# Side-chain substitutions in a minibinder directed at a plasmid stabilization protein

The target, a plasmid stabilization system protein from Enterococcaceae, has the sequence: MAGENEQKNYLIFYAASFTESLKENIREWEEELAIPEEKIRTFIQSIDRSINLLKLFPEMYENVASIYGFSEPTYRILIGSIYGIFYRIDHENKRILIGNFFKQKQLHLRF

The starting design, a 66-residue minibinder, has the sequence: QSKLEKTVEKLFGLSGEEIKKIRKETKKEGGPSYDSIAERVLKKSKIIISSFYIVVLKIYLDRLDN

The two are predicted to dock like this:
Amino acid sequence: MAGENEQKNYLIFYAASFTESLKENIREWEEELAIPEEKIRTFIQSIDRSINLLKLFPEMYENVASIYGFSEPTYRILIGSIYGIFYRIDHENKRILIGNFFKQKQLHLRF
Amino acid sequence: QSKLEKTVEKLFGLSGEEIKKIRKETKKEGGPSYDSIAERVLKKSKIIISSFYIVVLKIYLDRLDN
């Protein structure tokens, strides 16, 4: 066979819930919390770095399915002390689906 | 200049003129997709293109329109 690996890293995909929840949080940062541009930029950069690590280390974060009542394996990235991001892994196809961007204190979280 | 516009300028290396041009393009029927615009913008800014930054830029462009 010509090649052994056609894809070496996991591919990152974003669910609609991620885009919608991130948009609402950005609105809150700018409109309600008046967070300075520099801090928003730095925070976005930290999120980018955390998500990109999953390309190499998909299981580096805790499986929290039982904690949140999810029916399938679901992992949680912790961003600082306030925020989290859910994700799920398709090991067969080397794909990661990024879900909800949430505050750790929120109730009734969905993916 | 609003905080929103300043954030877009600093995060993506865009001028106010460039932002106006992009918003004009996104309002046209049959114009380029947000994905196409985001790739063009991130390539010029020499930011390492990641799918996350495309998502972030699209969110900010949508906020500028609304």

The site on the target is largely helical. Its hydrophobic residues, including F18, L22, I26, I44, I47 and I51, are accompanied by Y14 on a strand and by the charged K23, E30, E37, R41 and D48. The binder engages this surface mainly through its first and fourth helices.

All structures and effects described here come from computation, and none from experiment. Each variant is made from, and compared with, the best design so far, called the parent.

## 1. Position 59

The first substitution is I to D at position 59, where the binder's fourth helix rests against target T19, L22, K23 and I26. The variant is predicted to bind much more weakly, and no reliable complex emerges. A short, charged side chain probably cannot replace isoleucine against these mostly nonpolar surfaces.

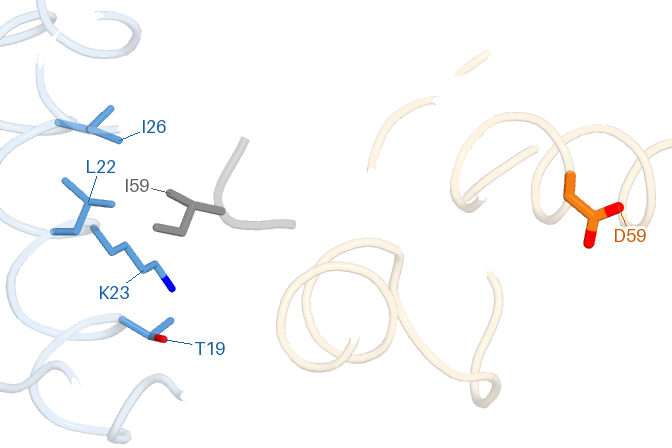
I to D at position 59, overlaid on the parent's pose, with the old side chain gray, the new one orange and target T19, L22, K23 and I26 blue. The close-ups each come from a single predicted structure, whose polar contacts are dashed; the description keeps to bonds found in a majority of the models.

## 2. Positions 51 and 60

This variant combines S to I at position 51 with Y to R at position 60. Binder S51 hydrogen-bonds to target Y14, while binder Y60 lies against target I26 and E30 and hydrogen-bonds to the latter. The predicted effect is strongly negative, leaving the binding mode uncertain. Isoleucine lacks the hydroxyl and arginine the aromatic ring, so either could be responsible.

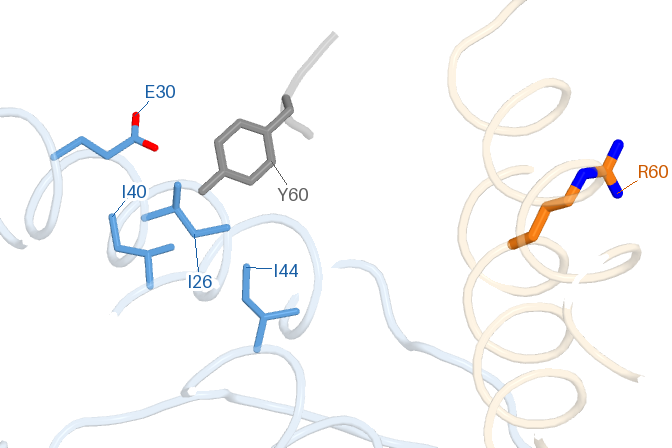
Y to R at position 60, overlaid on the parent's pose, with target I26, E30, I40 and I44.

## 3. Positions 10 and 62

K to R at position 10 accompanies D to Y at position 62. The lysine contacts target E37, and the aspartate forms a salt bridge with target K23. Predicted affinity is essentially unchanged, and the parent is retained. Binder R10 keeps the contact with E37, Y62 only grazes K23, and L11 leaves target I44. The salt bridge may be dispensable here, or the arginine may offset its loss.

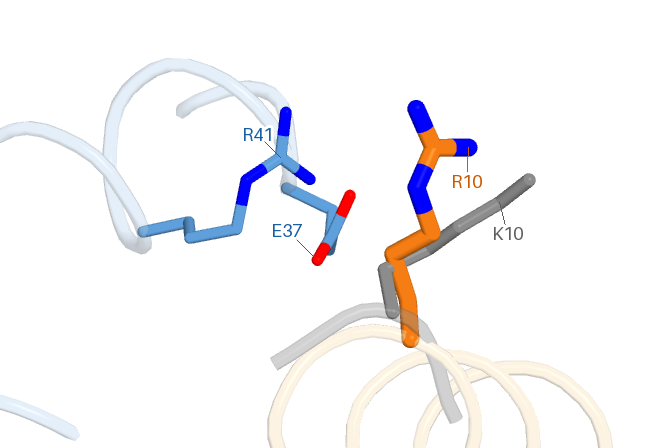
K to R at position 10, with target E37 and R41.

## 4. Position 52

The substitution is F to Y at position 52. The binder's phenylalanine sits among target Y14, F18, L22, I44, I47, D48 and I51, and a backbone hydrogen bond links it to Y14. By the score the variant is far inferior, with no dependable placement on the target. Only a hydroxyl has been added, which suggests that this pocket lacks either room or a partner for a polar group.

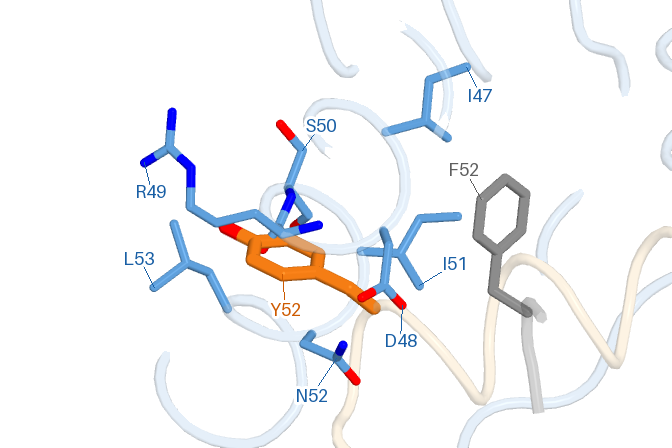
F to Y at position 52, overlaid on the parent's pose, with target residues I47 through L53.

## 5. Position 60

Y to D at position 60 replaces the binder's tyrosine beside target I26 and E30. Predicted affinity is much lower, and the complex cannot be modelled with confidence. Aspartate plausibly leaves I26 uncovered while bringing a negative charge toward E30.

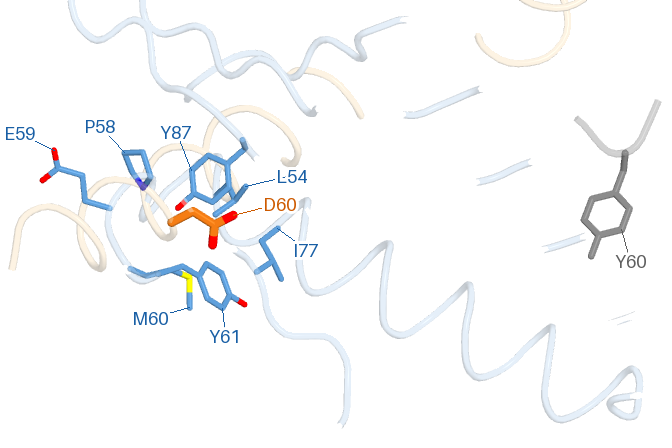
Y to D at position 60, overlaid on the parent's pose, with target L54, P58, E59, M60, Y61, I77 and Y87.

## 6. Position 60

With Y to S at position 60, a small, neutral residue takes the same place next to target I26 and E30. The binder is predicted to bind far more weakly and has no well-defined pose. Charge repulsion cannot explain this case, and serine's hydroxyl probably lacks the reach that the ring provides.

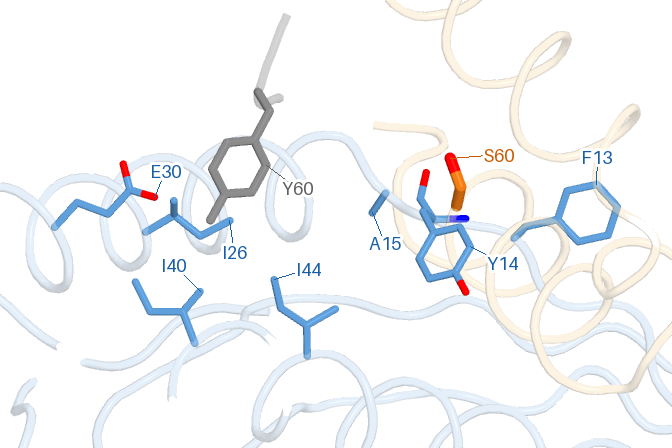
Y to S at position 60, overlaid on the parent's pose, with target F13, Y14, A15, I26, E30, I40 and I44.

## 7. Position 60

Y to E at position 60 puts a longer acid where the tyrosine hydrogen-bonds to target E30. The predicted effect is negative and large, and no trustworthy arrangement is found. The extra length presumably does not help, since an ionized carboxylate cannot donate a hydrogen bond to another.

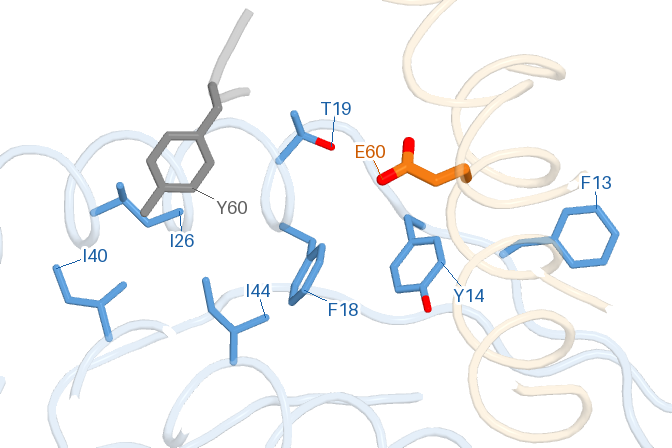
Y to E at position 60, overlaid on the parent's pose, with target F13, Y14, F18, T19, I26, I40 and I44.

## 8. Position 60

Y to H at position 60 offers target I26 and E30 a smaller aromatic ring that can donate a hydrogen bond. The variant is greatly inferior by the score, and its docking is unresolved. Together, the substitutions at this position suggest that the starting design relies on tyrosine's combination of length, nonpolar surface and terminal hydroxyl.

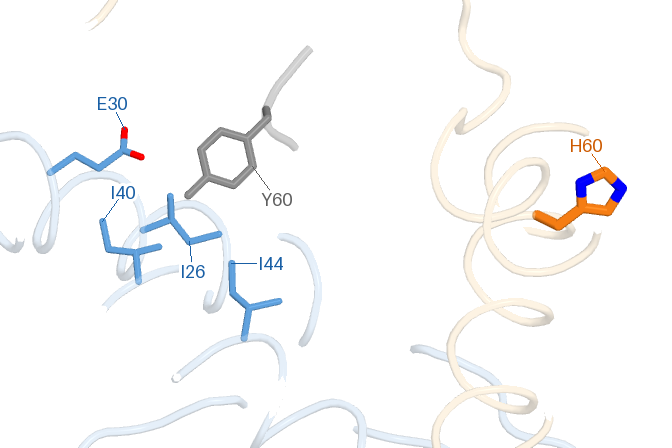
Y to H at position 60, overlaid on the parent's pose, with target I26, E30, I40 and I44.

## 9. Positions 52 and 63

F to L at position 52 is paired with R to D at position 63. Binder F52 occupies the hydrophobic pocket, while R63 touches target R27 and forms salt bridges with target E30 and E31. Much weaker binding is predicted, without a reliable pose. Leucine may underfill the pocket and aspartate may repel the glutamates, but their effects cannot be separated.

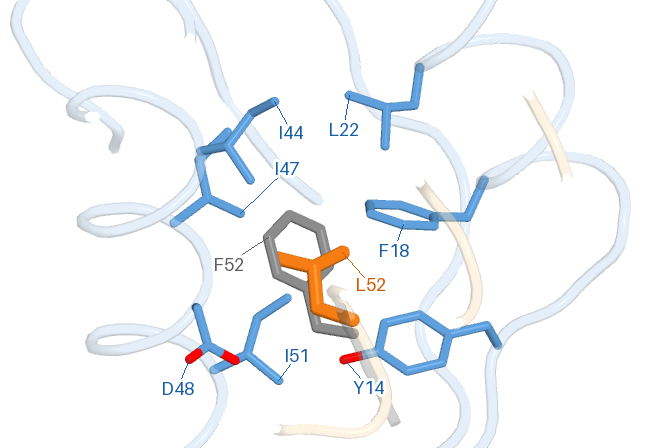
F to L at position 52, with target Y14, F18, L22, I44, I47, D48 and I51.

## 10. Positions 47 and 63

This variant combines I to R at position 47 with R to N at position 63. Binder I47 lies in a loop without steady target contact, and R63 pairs with target E30 and E31. Predicted affinity is higher, and the variant becomes the parent.

Binder R47 also stays clear of the target, and N63 merely brushes target K23 and I26. On the first helix, however, binder L4 now contacts target E30 and T7 hydrogen-bonds to it. Removing the arginine may free E30 for these partners, although neither substitution is tested alone.

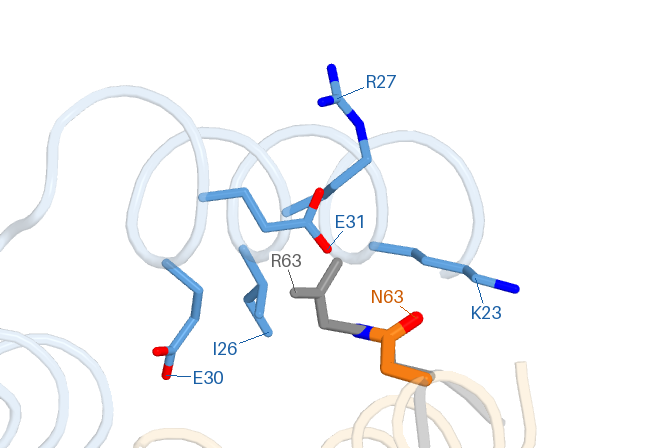
R to N at position 63, with target K23, I26, R27, E30 and E31.

## 11. Position 62

D to N at position 62 neutralizes the binder residue that forms a salt bridge with target K23. The variant is predicted to bind more weakly than its parent. N62 hardly reaches the lysine, so the lost charge pair is a likely cause. Its value seems to depend on context, since variant 3 gives it up without net cost.

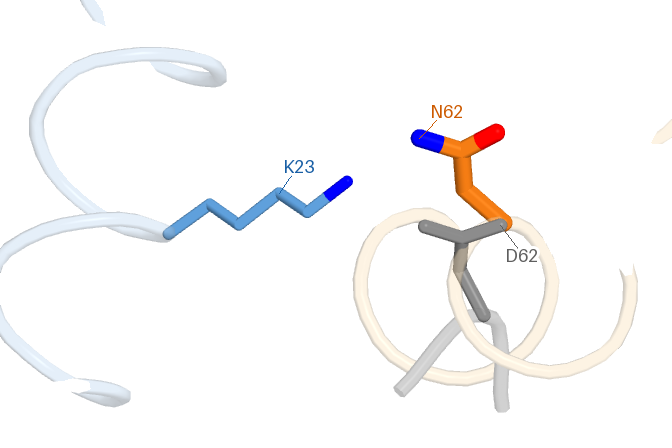
D to N at position 62, with target K23.

## 12. Position 53

Y to P at position 53 replaces a ring on the binder's fourth helix that rests against target D48. The predicted effect is strongly negative, and the binder's position becomes uncertain. Besides removing the ring, proline may distort the backbone next to binder F52.

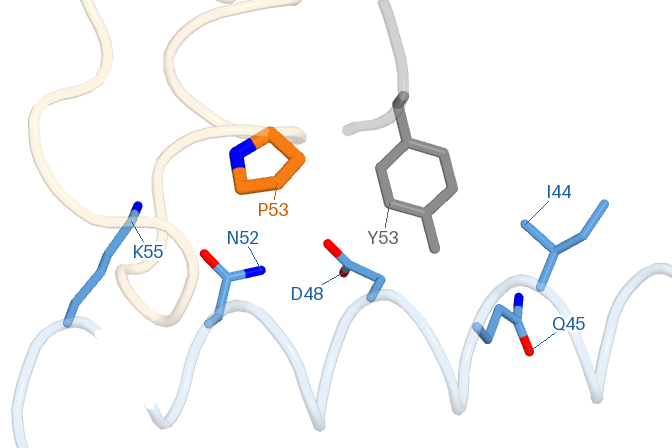
Y to P at position 53, overlaid on the parent's pose, with target I44, Q45, D48, N52 and K55.

## 13. Position 53

Y to R at position 53 places a positive charge where the tyrosine meets target D48. Predicted affinity is far lower. Binder R53 does form a salt bridge with D48, while T7 loses its hydrogen bond to target E30. These contacts do not readily explain so large a drop, though an exposed charge pair may be a poor exchange for the ring's packing.

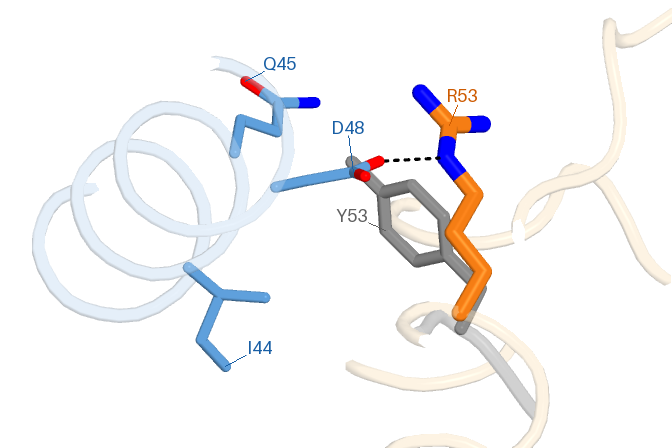
Y to R at position 53, with target I44, Q45 and D48.

## 14. Positions 45 and 53

S to V at position 45 accompanies Y to F at position 53. The serine is a loop residue with no persistent target contact, and the tyrosine lies against target D48. The variant is far inferior by the score and yields no convincing complex. The tyrosine's hydroxyl may matter, or valine may disturb the binder's loop.

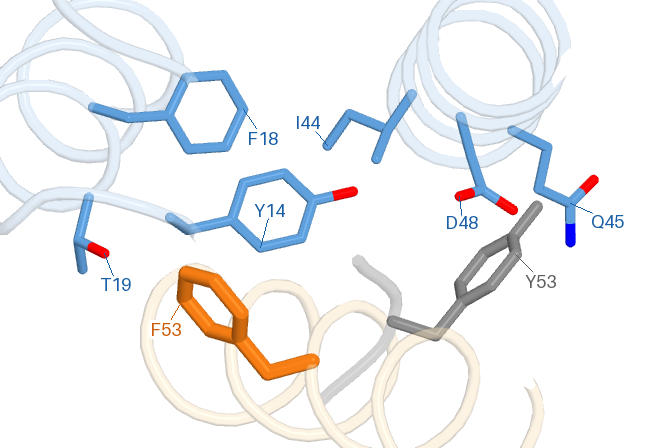
Y to F at position 53, with target Y14, F18, T19, I44, Q45 and D48.

## 15. Position 7

The substitution is T to I at position 7, where the parent's threonine hydrogen-bonds to target E30. The variant is predicted to bind much more tightly and becomes the parent.

Binder I7 packs against target E37, I40 and R41, while binder K3 gains a backbone hydrogen bond to E30 and a contact with E37. Binder L4, K10 and L11 lose their contacts with target E30, E37 and I44, respectively, and K10 approaches the like-charged R41. The isoleucine probably reseats the first helix by covering I40 and the nonpolar stems of its charged neighbors, outweighing these costs.

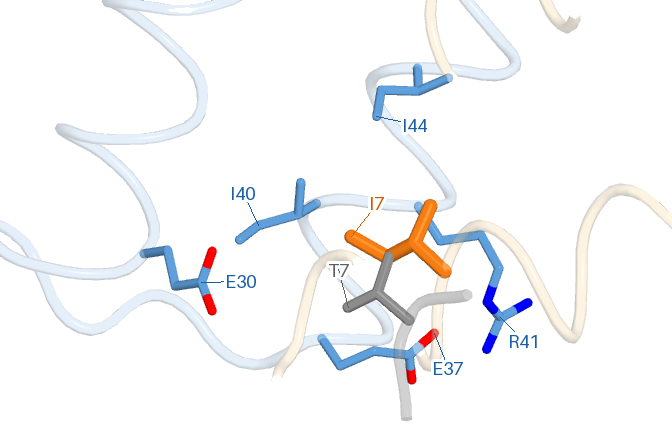
T to I at position 7, with target E30, E37, I40, R41 and I44.

## 16. Positions 52 and 59

F to Y at position 52 is combined with I to H at position 59. Binder F52 fills the pocket, and I59 now contacts target T19, L22 and K23. Predicted affinity is much lower, with no credible pose. The tyrosine, damaging by itself in variant 4, could account for this, so histidine's contribution is unknown.

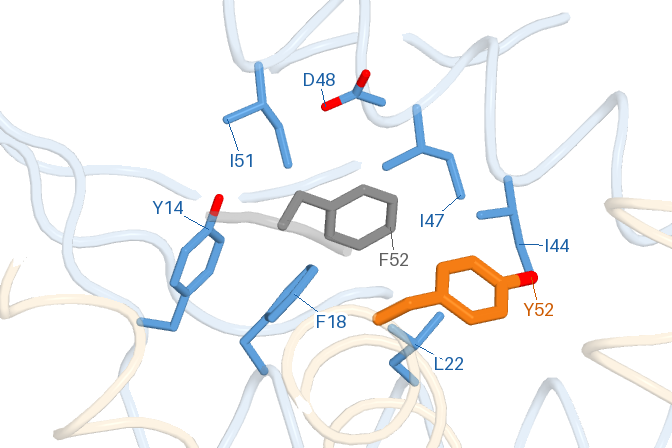
F to Y at position 52, overlaid on the parent's pose, with target Y14, F18, L22, I44, I47, D48 and I51.

## 17. Positions 6 and 7

This variant carries K to R at position 6 and I to N at position 7. Both original residues touch target E37, and the isoleucine also meets target I40 and R41. The predicted effect is large and negative.

Binder R6 makes no steady contact. N7 keeps E37 and hydrogen-bonds to target E30, while binder K3 loses its backbone bond to that glutamate and F52 loses target I51. The resemblance to the earlier threonine arrangement suggests that position 7 prefers a nonpolar residue, although the arginine may share responsibility.

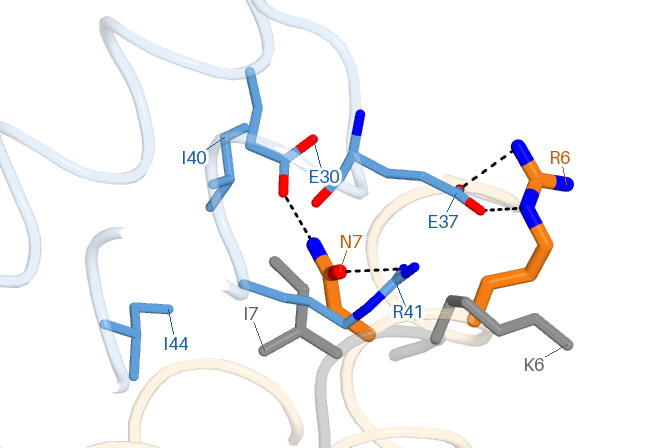
I to N at position 7 and K to R at position 6, with target E30, E37, I40, R41 and I44.

## 18. Positions 4 and 59

L to F at position 4 is paired with I to F at position 59. Binder L4 touches target I26, and I59 touches target T19, L22 and K23. The variant is predicted to bind far more weakly.

Binder F4 shifts to target E30, and F59 contacts K23 and I26 but not T19 or L22. Binder L11 and V56 regain target I44, and Y60 its hydrogen bond to E30. However, binder K3 loses its backbone bond to E30, I7 leaves target R41 and V55 leaves target F18. One or both rings may be too bulky for the parent's fit.

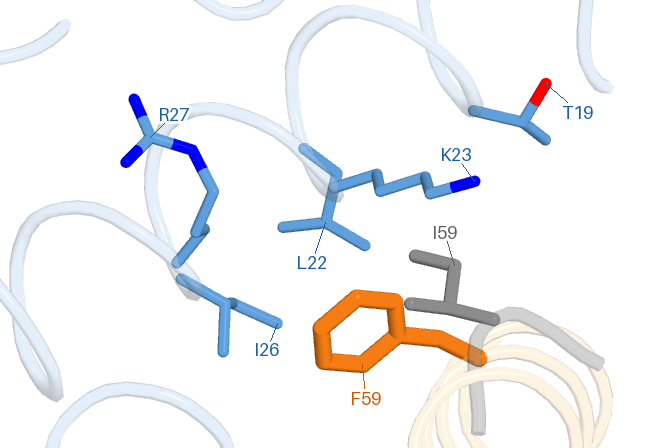
I to F at position 59, with target T19, L22, K23, I26 and R27.

## 19. Positions 3 and 52

K to R at position 3 accompanies F to Y at position 52, the pocket residue. Binder K3 lies along target E30, I35, P36 and E37, with a backbone hydrogen bond to E30 and a hydrogen bond to the main chain of I35. By the score the variant is greatly inferior, and its pose is unreliable. Tyrosine at position 52 is again a sufficient explanation, leaving the arginine's effect undetermined.

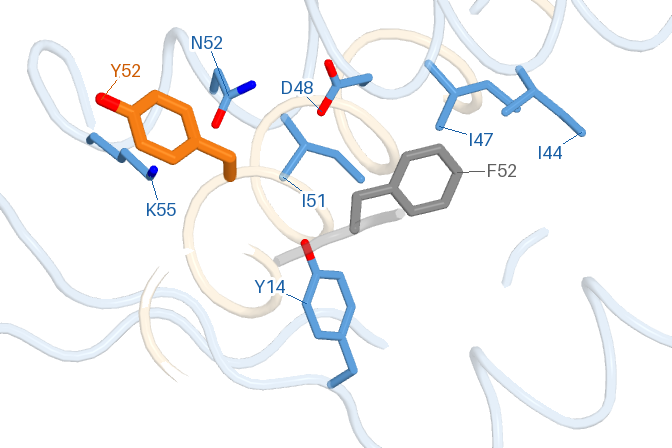
F to Y at position 52, overlaid on the parent's pose, with target Y14, I44, I47, D48, I51, N52 and K55.

## The final design and what the predictions favor

The best design is variant 15, which carries T to I at position 7, I to R at position 47 and R to N at position 63. Its interface is modelled with confidence, and its predicted affinity is far higher than that of the starting design.

Its sequence is: QSKLEKIVEKLFGLSGEEIKKIRKETKKEGGPSYDSIAERVLKKSKRIISSFYIVVLKIYLDNLDN

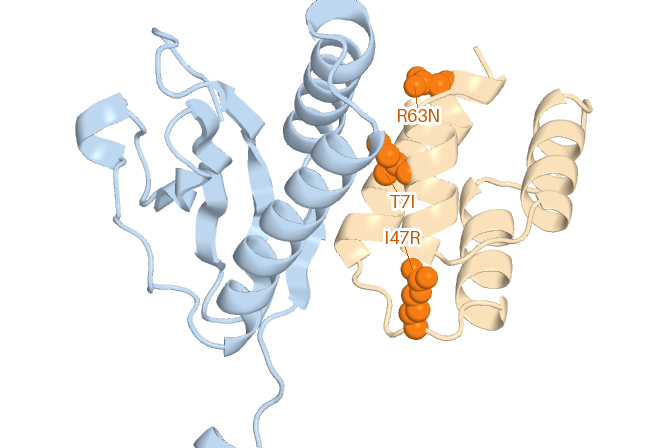
The final complex, with the target pale blue, the binder pale orange and side chains that differ from the start as orange spheres.

The predictions favor a binder anchored by nonpolar side chains of the appropriate shape. These are phenylalanine at position 52 in the pocket around target F18, L22 and I47, isoleucine at position 59 against target L22, and isoleucine at position 7 against target I40. Tyrosine is favored at position 53, beside target D48. It is also favored at position 60 in the starting design, though it makes no steady contact in the final one.

Polar contacts complete the modelled interface. Binder S50 and S51 hydrogen-bond to target D48 and Y14, respectively, binder K3 engages target E30 and I35, and binder D62 and N63 both meet target K23.

The predictions disfavor a hydroxyl on the ring at position 52, an acid at position 59, and proline or arginine at position 53. Less certainly, they argue against a polar residue at position 7 and added bulk at positions 4 and 59 together. Above all, they discourage giving up well-fitted packing for a new salt bridge or hydrogen bond.